Researcher: The target is a RelE/ParE family toxin from a Bacillota type II toxin-antitoxin system: METTQQYKTAYTETAIQDLEEKADYISCQFRDPALALTWYTRLRDAIQQNLKTMPLKYPLYSIEPWHSKGVRLFTFRNDVVLYSVDEAHACVYIRAVCTKGRDLSSHLTRQEHP

The starting design is an antibody Fv: VH: QVQLQESGPGLVKPSETLSLTCTVSGFSPRRILVHWVRQAPGKGLEWLGVIFGRGGAFYNTPFTSRLTISVDTSKNQFSLKLSSVTAADTAVYYCARDFGIDSFHWGQGTLVTVSS VL: EIVLTQSPDFQSVTPKEKVTITCRASQSVGTNLHWYQQKPDQSPKLLIKHASELNSGIPSRFSGSGSGTDFTLTINSLEAEDAATYYCQQLGGDSLTFGQGTKLEIK

Here is the predicted structure of the unmutated complex.
Amino acid sequence: METTQQYKTAYTETAIQDLEEKADYISCQFRDPALALTWYTRLRDAIQQNLKTMPLKYPLYSIEPWHSKGVRLFTFRNDVVLYSVDEAHACVYIRAVCTKGRDLSSHLTRQEHP
Amino acid sequence: QVQLQESGPGLVKPSETLSLTCTVSGFSPRRILVHWVRQAPGKGLEWLGVIFGRGGAFYNTPFTSRLTISVDTSKNQFSLKLSSVTAADTAVYYCARDFGIDSFHWGQGTLVTVSS
Amino acid sequence: EIVLTQSPDFQSVTPKEKVTITCRASQSVGTNLHWYQQKPDQSPKLLIKHASELNSGIPSRFSGSGSGTDFTLTINSLEAEDAATYYCQQLGGDSLTFGQGTKLEIK
Repeated sequence: METTQQYKTAYTETAIQDLEEKADYISCQFRDPALALTWYTRLRDAIQQNLKTMPLKYPLYSIEPWHSKGVRLFTFRNDVVLYSVDEAHACVYIRAVCTKGRDLSSHLTRQEHP
Repeated sequence: QVQLQESGPGLVKPSETLSLTCTVSGFSPRRILVHWVRQAPGKGLEWLGVIFGRGGAFYNTPFTSRLTISVDTSKNQFSLKLSSVTAADTAVYYCARDFGIDSFHWGQGTLVTVSS
Repeated sequence: EIVLTQSPDFQSVTPKEKVTITCRASQSVGTNLHWYQQKPDQSPKLLIKHASELNSGIPSRFSGSGSGTDFTLTINSLEAEDAATYYCQQLGGDSLTFGQGTKLEIK
């Protein structure tokens, strides 16, 4: 019997900070902490549901060095999730979360070279 | 790593206001979500609310009239005030960073006893 | 608000037996359901995340299953050190809630 490989998800500290920073932005700008929590939990669920199986199905980010490093993009509503897959350990690493339309390469570069 | 440490008075008289602080080290308070959770002796875990780094807070429904959660970024502190306390508010109080989506990063907790 | 109801509230168990604890959510939480172990005078310790993913350092005798509204924590061969209180926890939608707890004692 064949079963689909389940992947663990792990968040880099930088990716956690991206999530927390946007949630705080939503809470502040819209004066709506409940909306911020809803956004946070909904994106979290989407990441888990969509990347726990077959995480190689989403496209590689076309910009170097990220393409060669295996960084992939998962888009959910107005957010882009940048991640990589460690197939040997069955783990998906969530590397960054950005609002759609933002310069993803610059965002990744700043987080790796603070 | 982020470290969270609760501190408070230990003993509070009925009808008064319980005040606690959660001191954060390792990160700026602006960058983290902090939850407050309590546990009465021999009872289960009860979520009180969450605060974002710039002060937006969302409270569990039973506490909306009595609870204020706040942040002072200049002191790297989150604060909890619970008004009009009774013996039912006796509990160990925890602050916890939402460690991304995976789990809470818990403080050690501080016991507050409400008694005459 | 999403209510989590655990079963049983209390169970007295024999070492090496299989133990099953259930958690039912009043609304779907997808797989955002986590299991904690708490021993007296300690902070809760994460066992299982996202319904079925074993946390690092947790013995393989622990497993979790389920999605949506019905979830199960299983201890396949109980050890004496597993005597503790177990909580399910969810962070879905705009709320965070815990189950009421399941206390396991060793016979």

How does it sit?

Modeller: Structures and binding effects here are all computed, not measured. Numbering is sequential along each chain; binder residues carry VH or VL, and the others are the target's.

The Fv lies mainly against helices. VH F52 and VH F58 cover the patch around P33 and L37, VH arginines pair with E13, E20 and D24, and CDR-H3 reaches Y40 and R44. VL meets T41, D45, Q48 and Q49.

Researcher: What does R to N at VH position 54 do?

Modeller: It is predicted to impair binding, so the starting design stays the parent. Asparagine in this CDR-H2 site still rests against D24 and C28, but the salt bridge and backbone hydrogen bond to D24 disappear. VH G53 also lets go of D24, suggesting that a weakened hold on this aspartate is the cost.

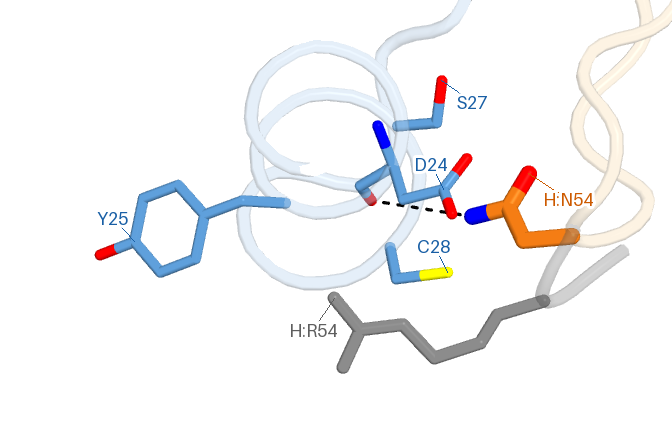
VH R to N at position 54 near D24 and C28, with the old side chain gray, the new orange and target residues blue. In every panel, a dashed line is a polar contact in that particular model; a bond that most other predictions lack is treated as absent in the text.

Researcher: And L to K at VH position 33, in CDR-H1?

Modeller: That is predicted to be neutral and is not kept. Leucine lies against Y40, whereas lysine only grazes E20. CDR-H3 loses hydrogen bonds to Y40 but gains other contacts, including a VH D102 salt bridge to R44, which may compensate.

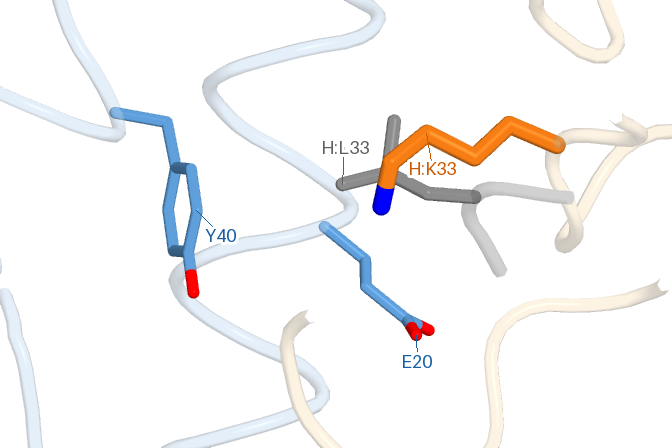
VH L to K at position 33, with E20 and Y40.

Researcher: What about R to N at VH position 97?

Modeller: Computed binding holds level, and the parent stays. This CDR-H3 residue gives up its salt bridges to E13 and E20. The pose shifts, bringing VH I32 against L19 and Y40, perhaps offsetting the loss.

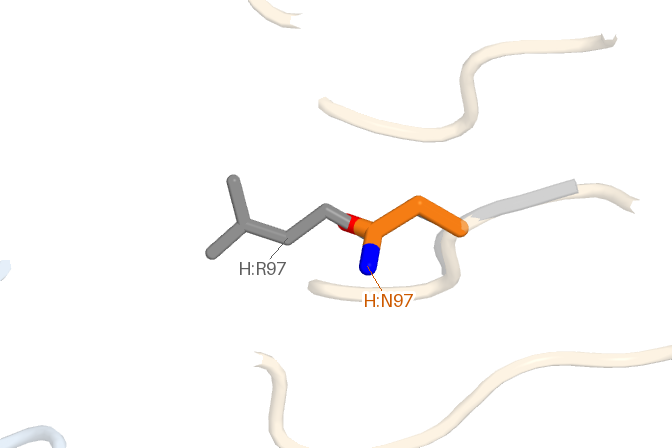
VH R to N at position 97, with the old binder laid onto the new pose.

Researcher: How does I to W at VH position 101 fare?

Modeller: It is predicted to be tolerated, without displacing the parent. The larger ring keeps R44 and trades Y11 for L19 and Y40, while neighbouring VH G100 loses its hydrogen bond to Y40. The exchange appears roughly even.

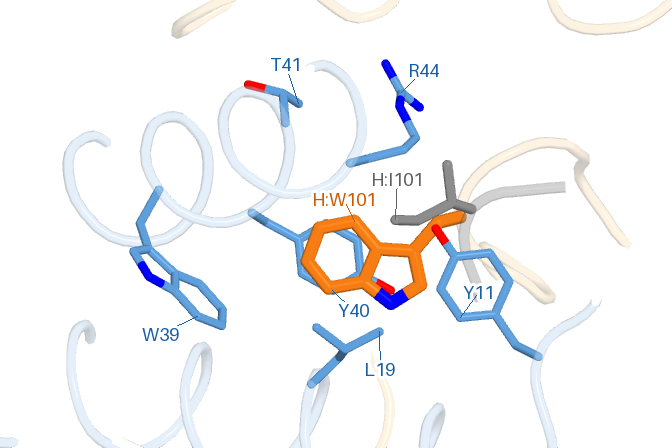
VH I to W at position 101, with Y11, L19, Y40 and R44.

Researcher: And G to R at VH position 53?

Modeller: The variant is level by the score and is set aside. The new arginine forms a salt bridge with D24 as VH R54 loses its own, so the charge pair simply moves along the loop.

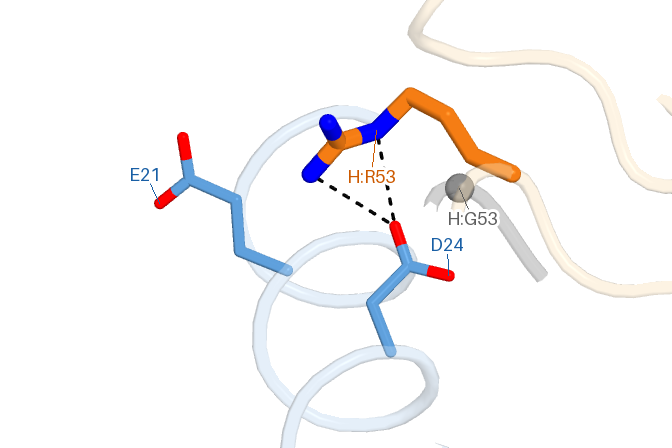
VH G to R at position 53, beside E21 and D24.

Researcher: What happens with H to E at VL position 34?

Modeller: It is predicted to be neutral, so histidine stays. An acid might be expected to pair with R44, but both side chains only brush it.

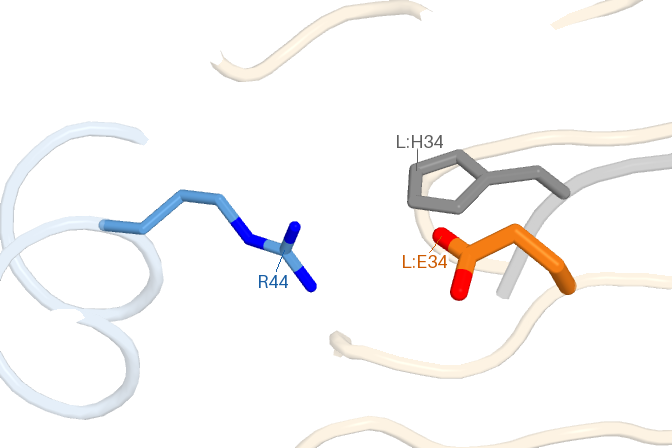
VL H to E at position 34, near R44.

Researcher: And G to H at VL position 30?

Modeller: Computed binding goes up sharply, and this variant becomes the parent. Glycine in this CDR-L1 site hardly reaches Q49; histidine lies against both Q49 and D45 and hydrogen-bonds to D45. A polar ring filling unused space plausibly outweighs the lost bond from VH G100 to Y40.

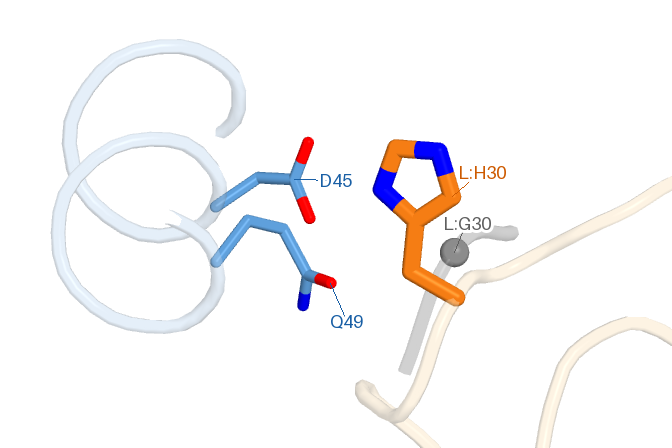
VL G to H at position 30, with D45 and Q49.

Researcher: What about G to Y at VL position 92, in CDR-L3?

Modeller: It is predicted to be tolerated but is not carried forward. Where glycine skims T41, tyrosine contacts D45 and hydrogen-bonds to R42. CDR-H3 meanwhile loses packing against A10, I16 and Y40, possibly cancelling the gain.

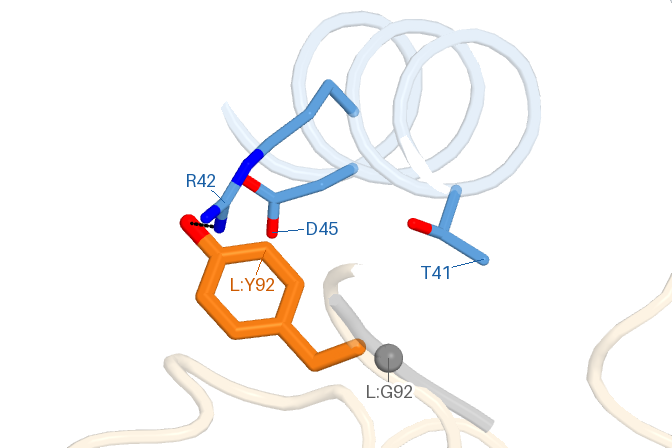
VL G to Y at position 92, with T41, R42 and D45.

Researcher: How does L to M at VH position 33 do?

Modeller: It is predicted to be beneficial and joins VL H30 in the parent. Methionine keeps the Y40 contact and the backbone hydrogen bond to E20 that leucine makes by this stage, and adds packing against E20. Its flexible, unbranched chain may fit better between them. Hydrogen bonds also appear from VH R30 to Q17 and from VL E53 to the T9 backbone.

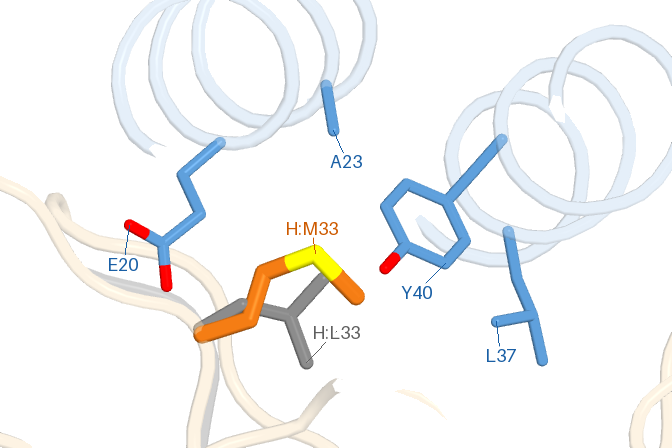
VH L to M at position 33, with E20, A23, L37 and Y40.

Researcher: And M to K at that same position?

Modeller: That is predicted to be severely damaging, so methionine stays. The backbone bond and Y40 contact survive, but the E20 packing and both newly gained hydrogen bonds go. Lysine matches leucine in the starting design, so its penalty seems to depend on context, and these losses may not fully explain its size.

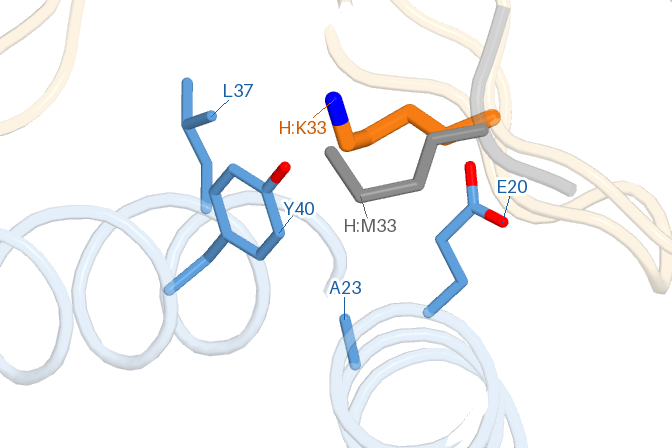
VH M to K at position 33, with E20, A23, L37 and Y40.

Researcher: What does E to N at VL position 53 do?

Modeller: Computed binding barely moves, leaving the parent unchanged. This CDR-L2 residue still touches K8 but loses its bond to the T9 backbone, which therefore looks dispensable.

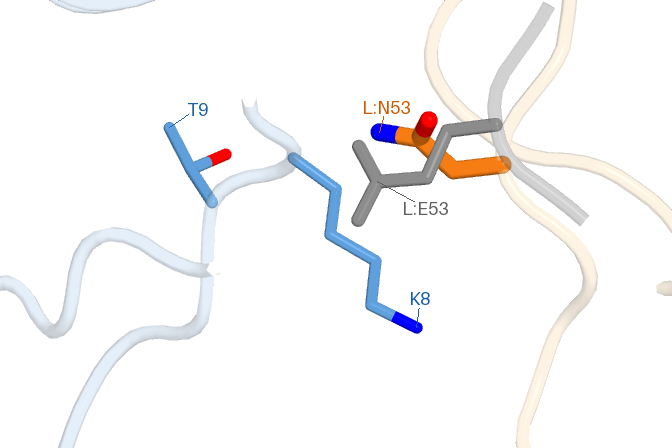
VL E to N at position 53, beside K8 and T9.

Researcher: And L to F at VL position 91?

Modeller: It is predicted to be neutral and is not adopted. Phenylalanine extends the contact from T41 to L37 and Y40, but VH R30 leaves Q17. The broader hydrophobic contact brings no evident net gain.

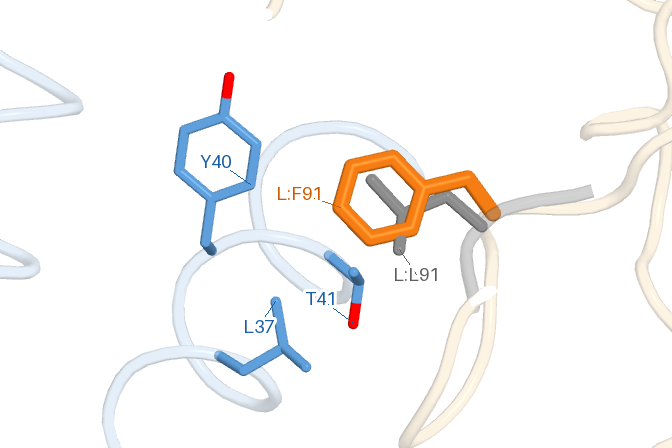
VL L to F at position 91, with L37, Y40 and T41.

Researcher: What about R to Y at VH position 97?

Modeller: The variant is inferior by the score, so arginine stays. Tyrosine loses both salt bridges and scarcely reaches E20; the VH M33 bond to E20 and the VH D102 bridge to R44 also go. Since asparagine is tolerated in the starting design, lost charge alone is an unlikely explanation. The bulky ring may unsettle its surroundings.

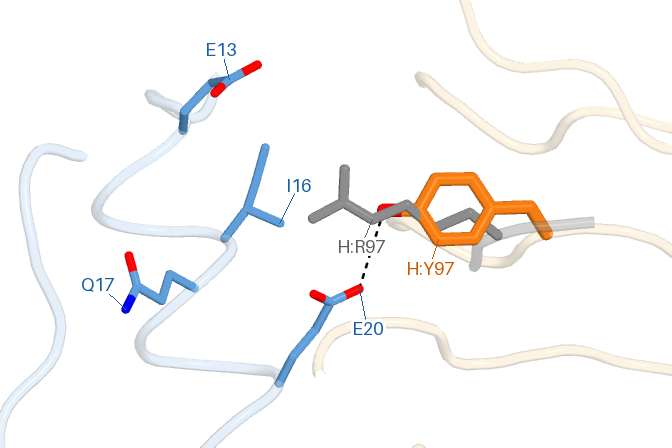
VH R to Y at position 97, with E13, I16, Q17 and E20.

Researcher: How does G to H at VL position 93 fare?

Modeller: It is predicted to be tolerated, and the parent stands. The backbone hydrogen bond moves from T41 to T38, which histidine also rests against, while framework VH W47 loses L37. This looks like another even trade.

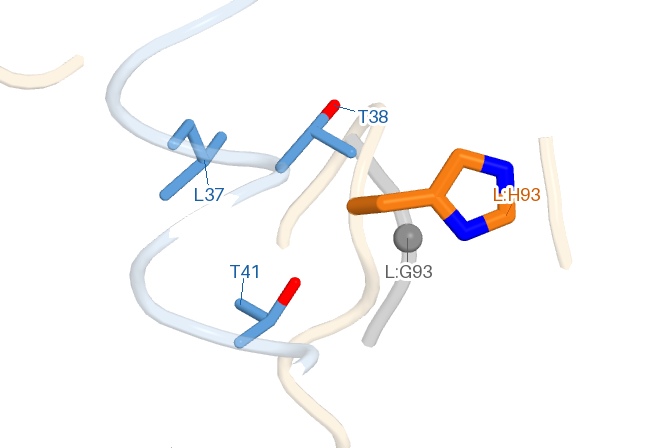
VL G to H at position 93, with L37, T38 and T41.

Researcher: And F to K at VH position 27?

Modeller: Computed binding is about the same, so phenylalanine remains. The ring leans on Q17 in the parent; lysine hydrogen-bonds to it and forms a salt bridge with E13. VH R30 loses Q17, however, which may cancel the benefit.

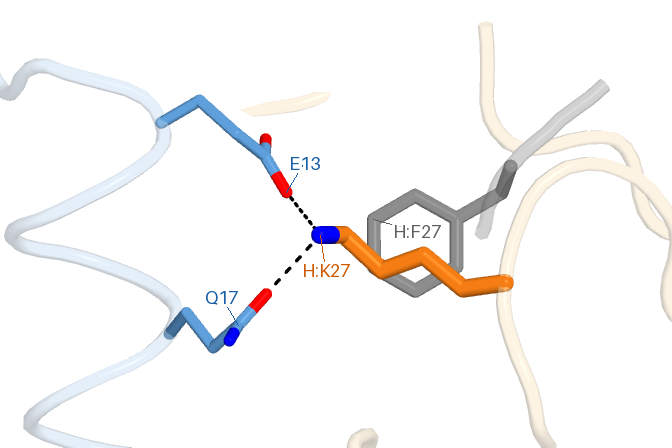
VH F to K at position 27 near E13 and Q17, with the old binder laid onto the new pose.

Researcher: What happens with D to S at VH position 102?

Modeller: It is predicted to be neutral and is not kept. Serine gives up the Y11 contact and the R44 salt bridge and finds no stable partner. The contacts do not explain why this costs so little.

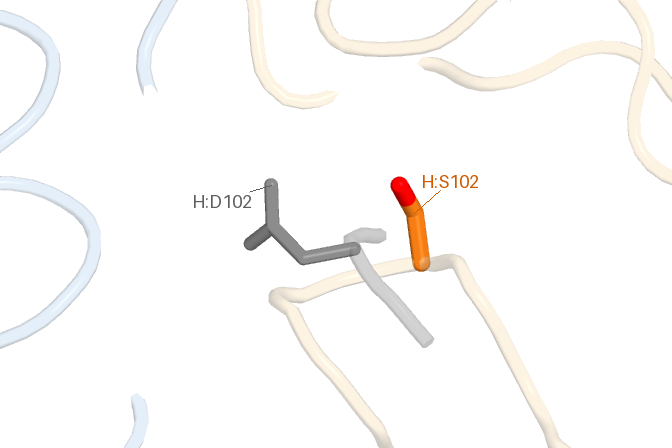
VH D to S at position 102, with the old binder laid onto the new pose.

Researcher: And H to Q at VL position 50?

Modeller: The variant is level by the score, so histidine stays. Either side chain lies against Q48, suggesting that no ring is required. VL E53 again loses its T9 bond without apparent cost.

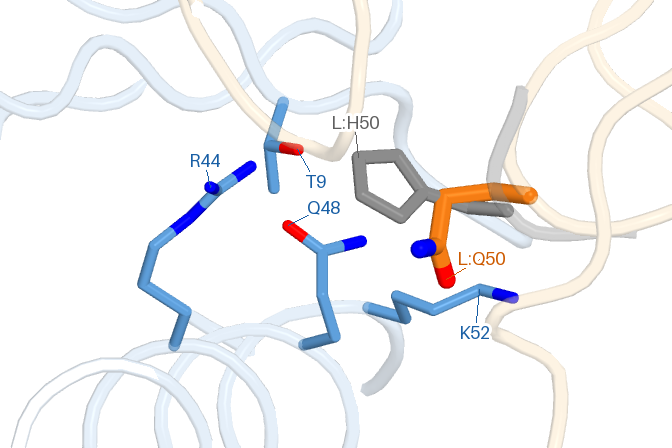
VL H to Q at position 50, with T9, R44, Q48 and K52.

Researcher: What about G to S at VL position 92?

Modeller: It is predicted to be neutral, and the parent is retained. Serine, like glycine, only skims T41, and its hydroxyl finds no target partner.

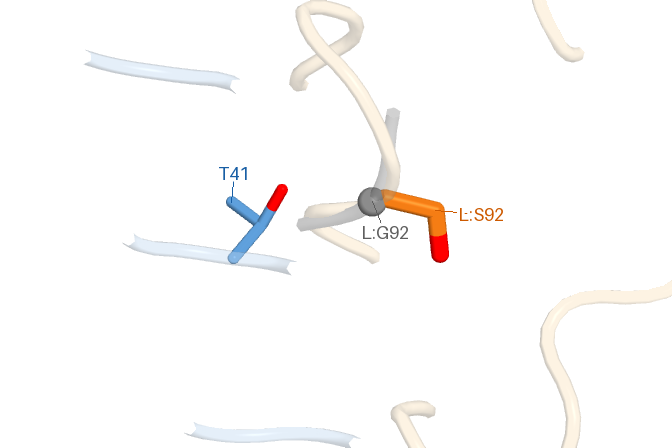
VL G to S at position 92, near T41.

Researcher: Which design is best overall?

Modeller: The one combining G to H at VL position 30 with L to M at VH position 33. Its predicted binding is far better than the start's, and its interface is modelled with confidence: VH: QVQLQESGPGLVKPSETLSLTCTVSGFSPRRIMVHWVRQAPGKGLEWLGVIFGRGGAFYNTPFTSRLTISVDTSKNQFSLKLSSVTAADTAVYYCARDFGIDSFHWGQGTLVTVSS VL: EIVLTQSPDFQSVTPKEKVTITCRASQSVHTNLHWYQQKPDQSPKLLIKHASELNSGIPSRFSGSGSGTDFTLTINSLEAEDAATYYCQQLGGDSLTFGQGTKLEIK

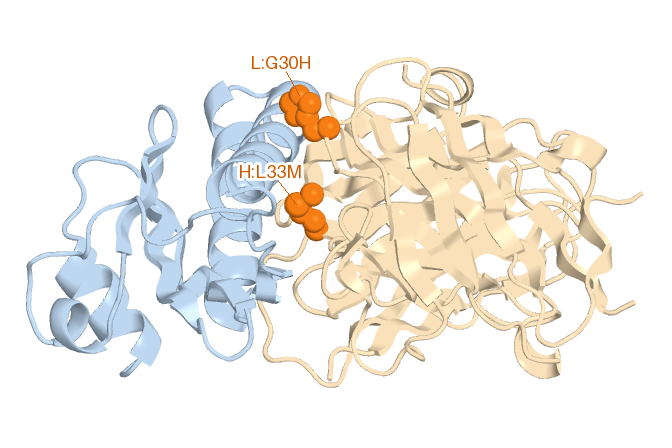
The final complex, with the target pale blue, the binder pale orange and the edited side chains as orange spheres.

Researcher: What does this target want from a binder?

Modeller: The predictions favor histidine at VL position 30, packing and hydrogen-bonding in the D45 and Q49 patch, and flexible, uncharged methionine at VH position 33, between E20 and Y40. They also favor a CDR-H2 arginine paired with D24, as VH R54 is. The aromatics VH F52 and VH F58 cover P33 and L37, and VH D98 hydrogen-bonds to Y40, though no variant edits these positions.

In this design, they argue against lysine at VH position 33, tyrosine in place of VH R97, and giving up the hold on D24. Larger side chains at VL positions 91 to 93 or VH position 101 bring no predicted gain, probably because their new contacts come with losses elsewhere.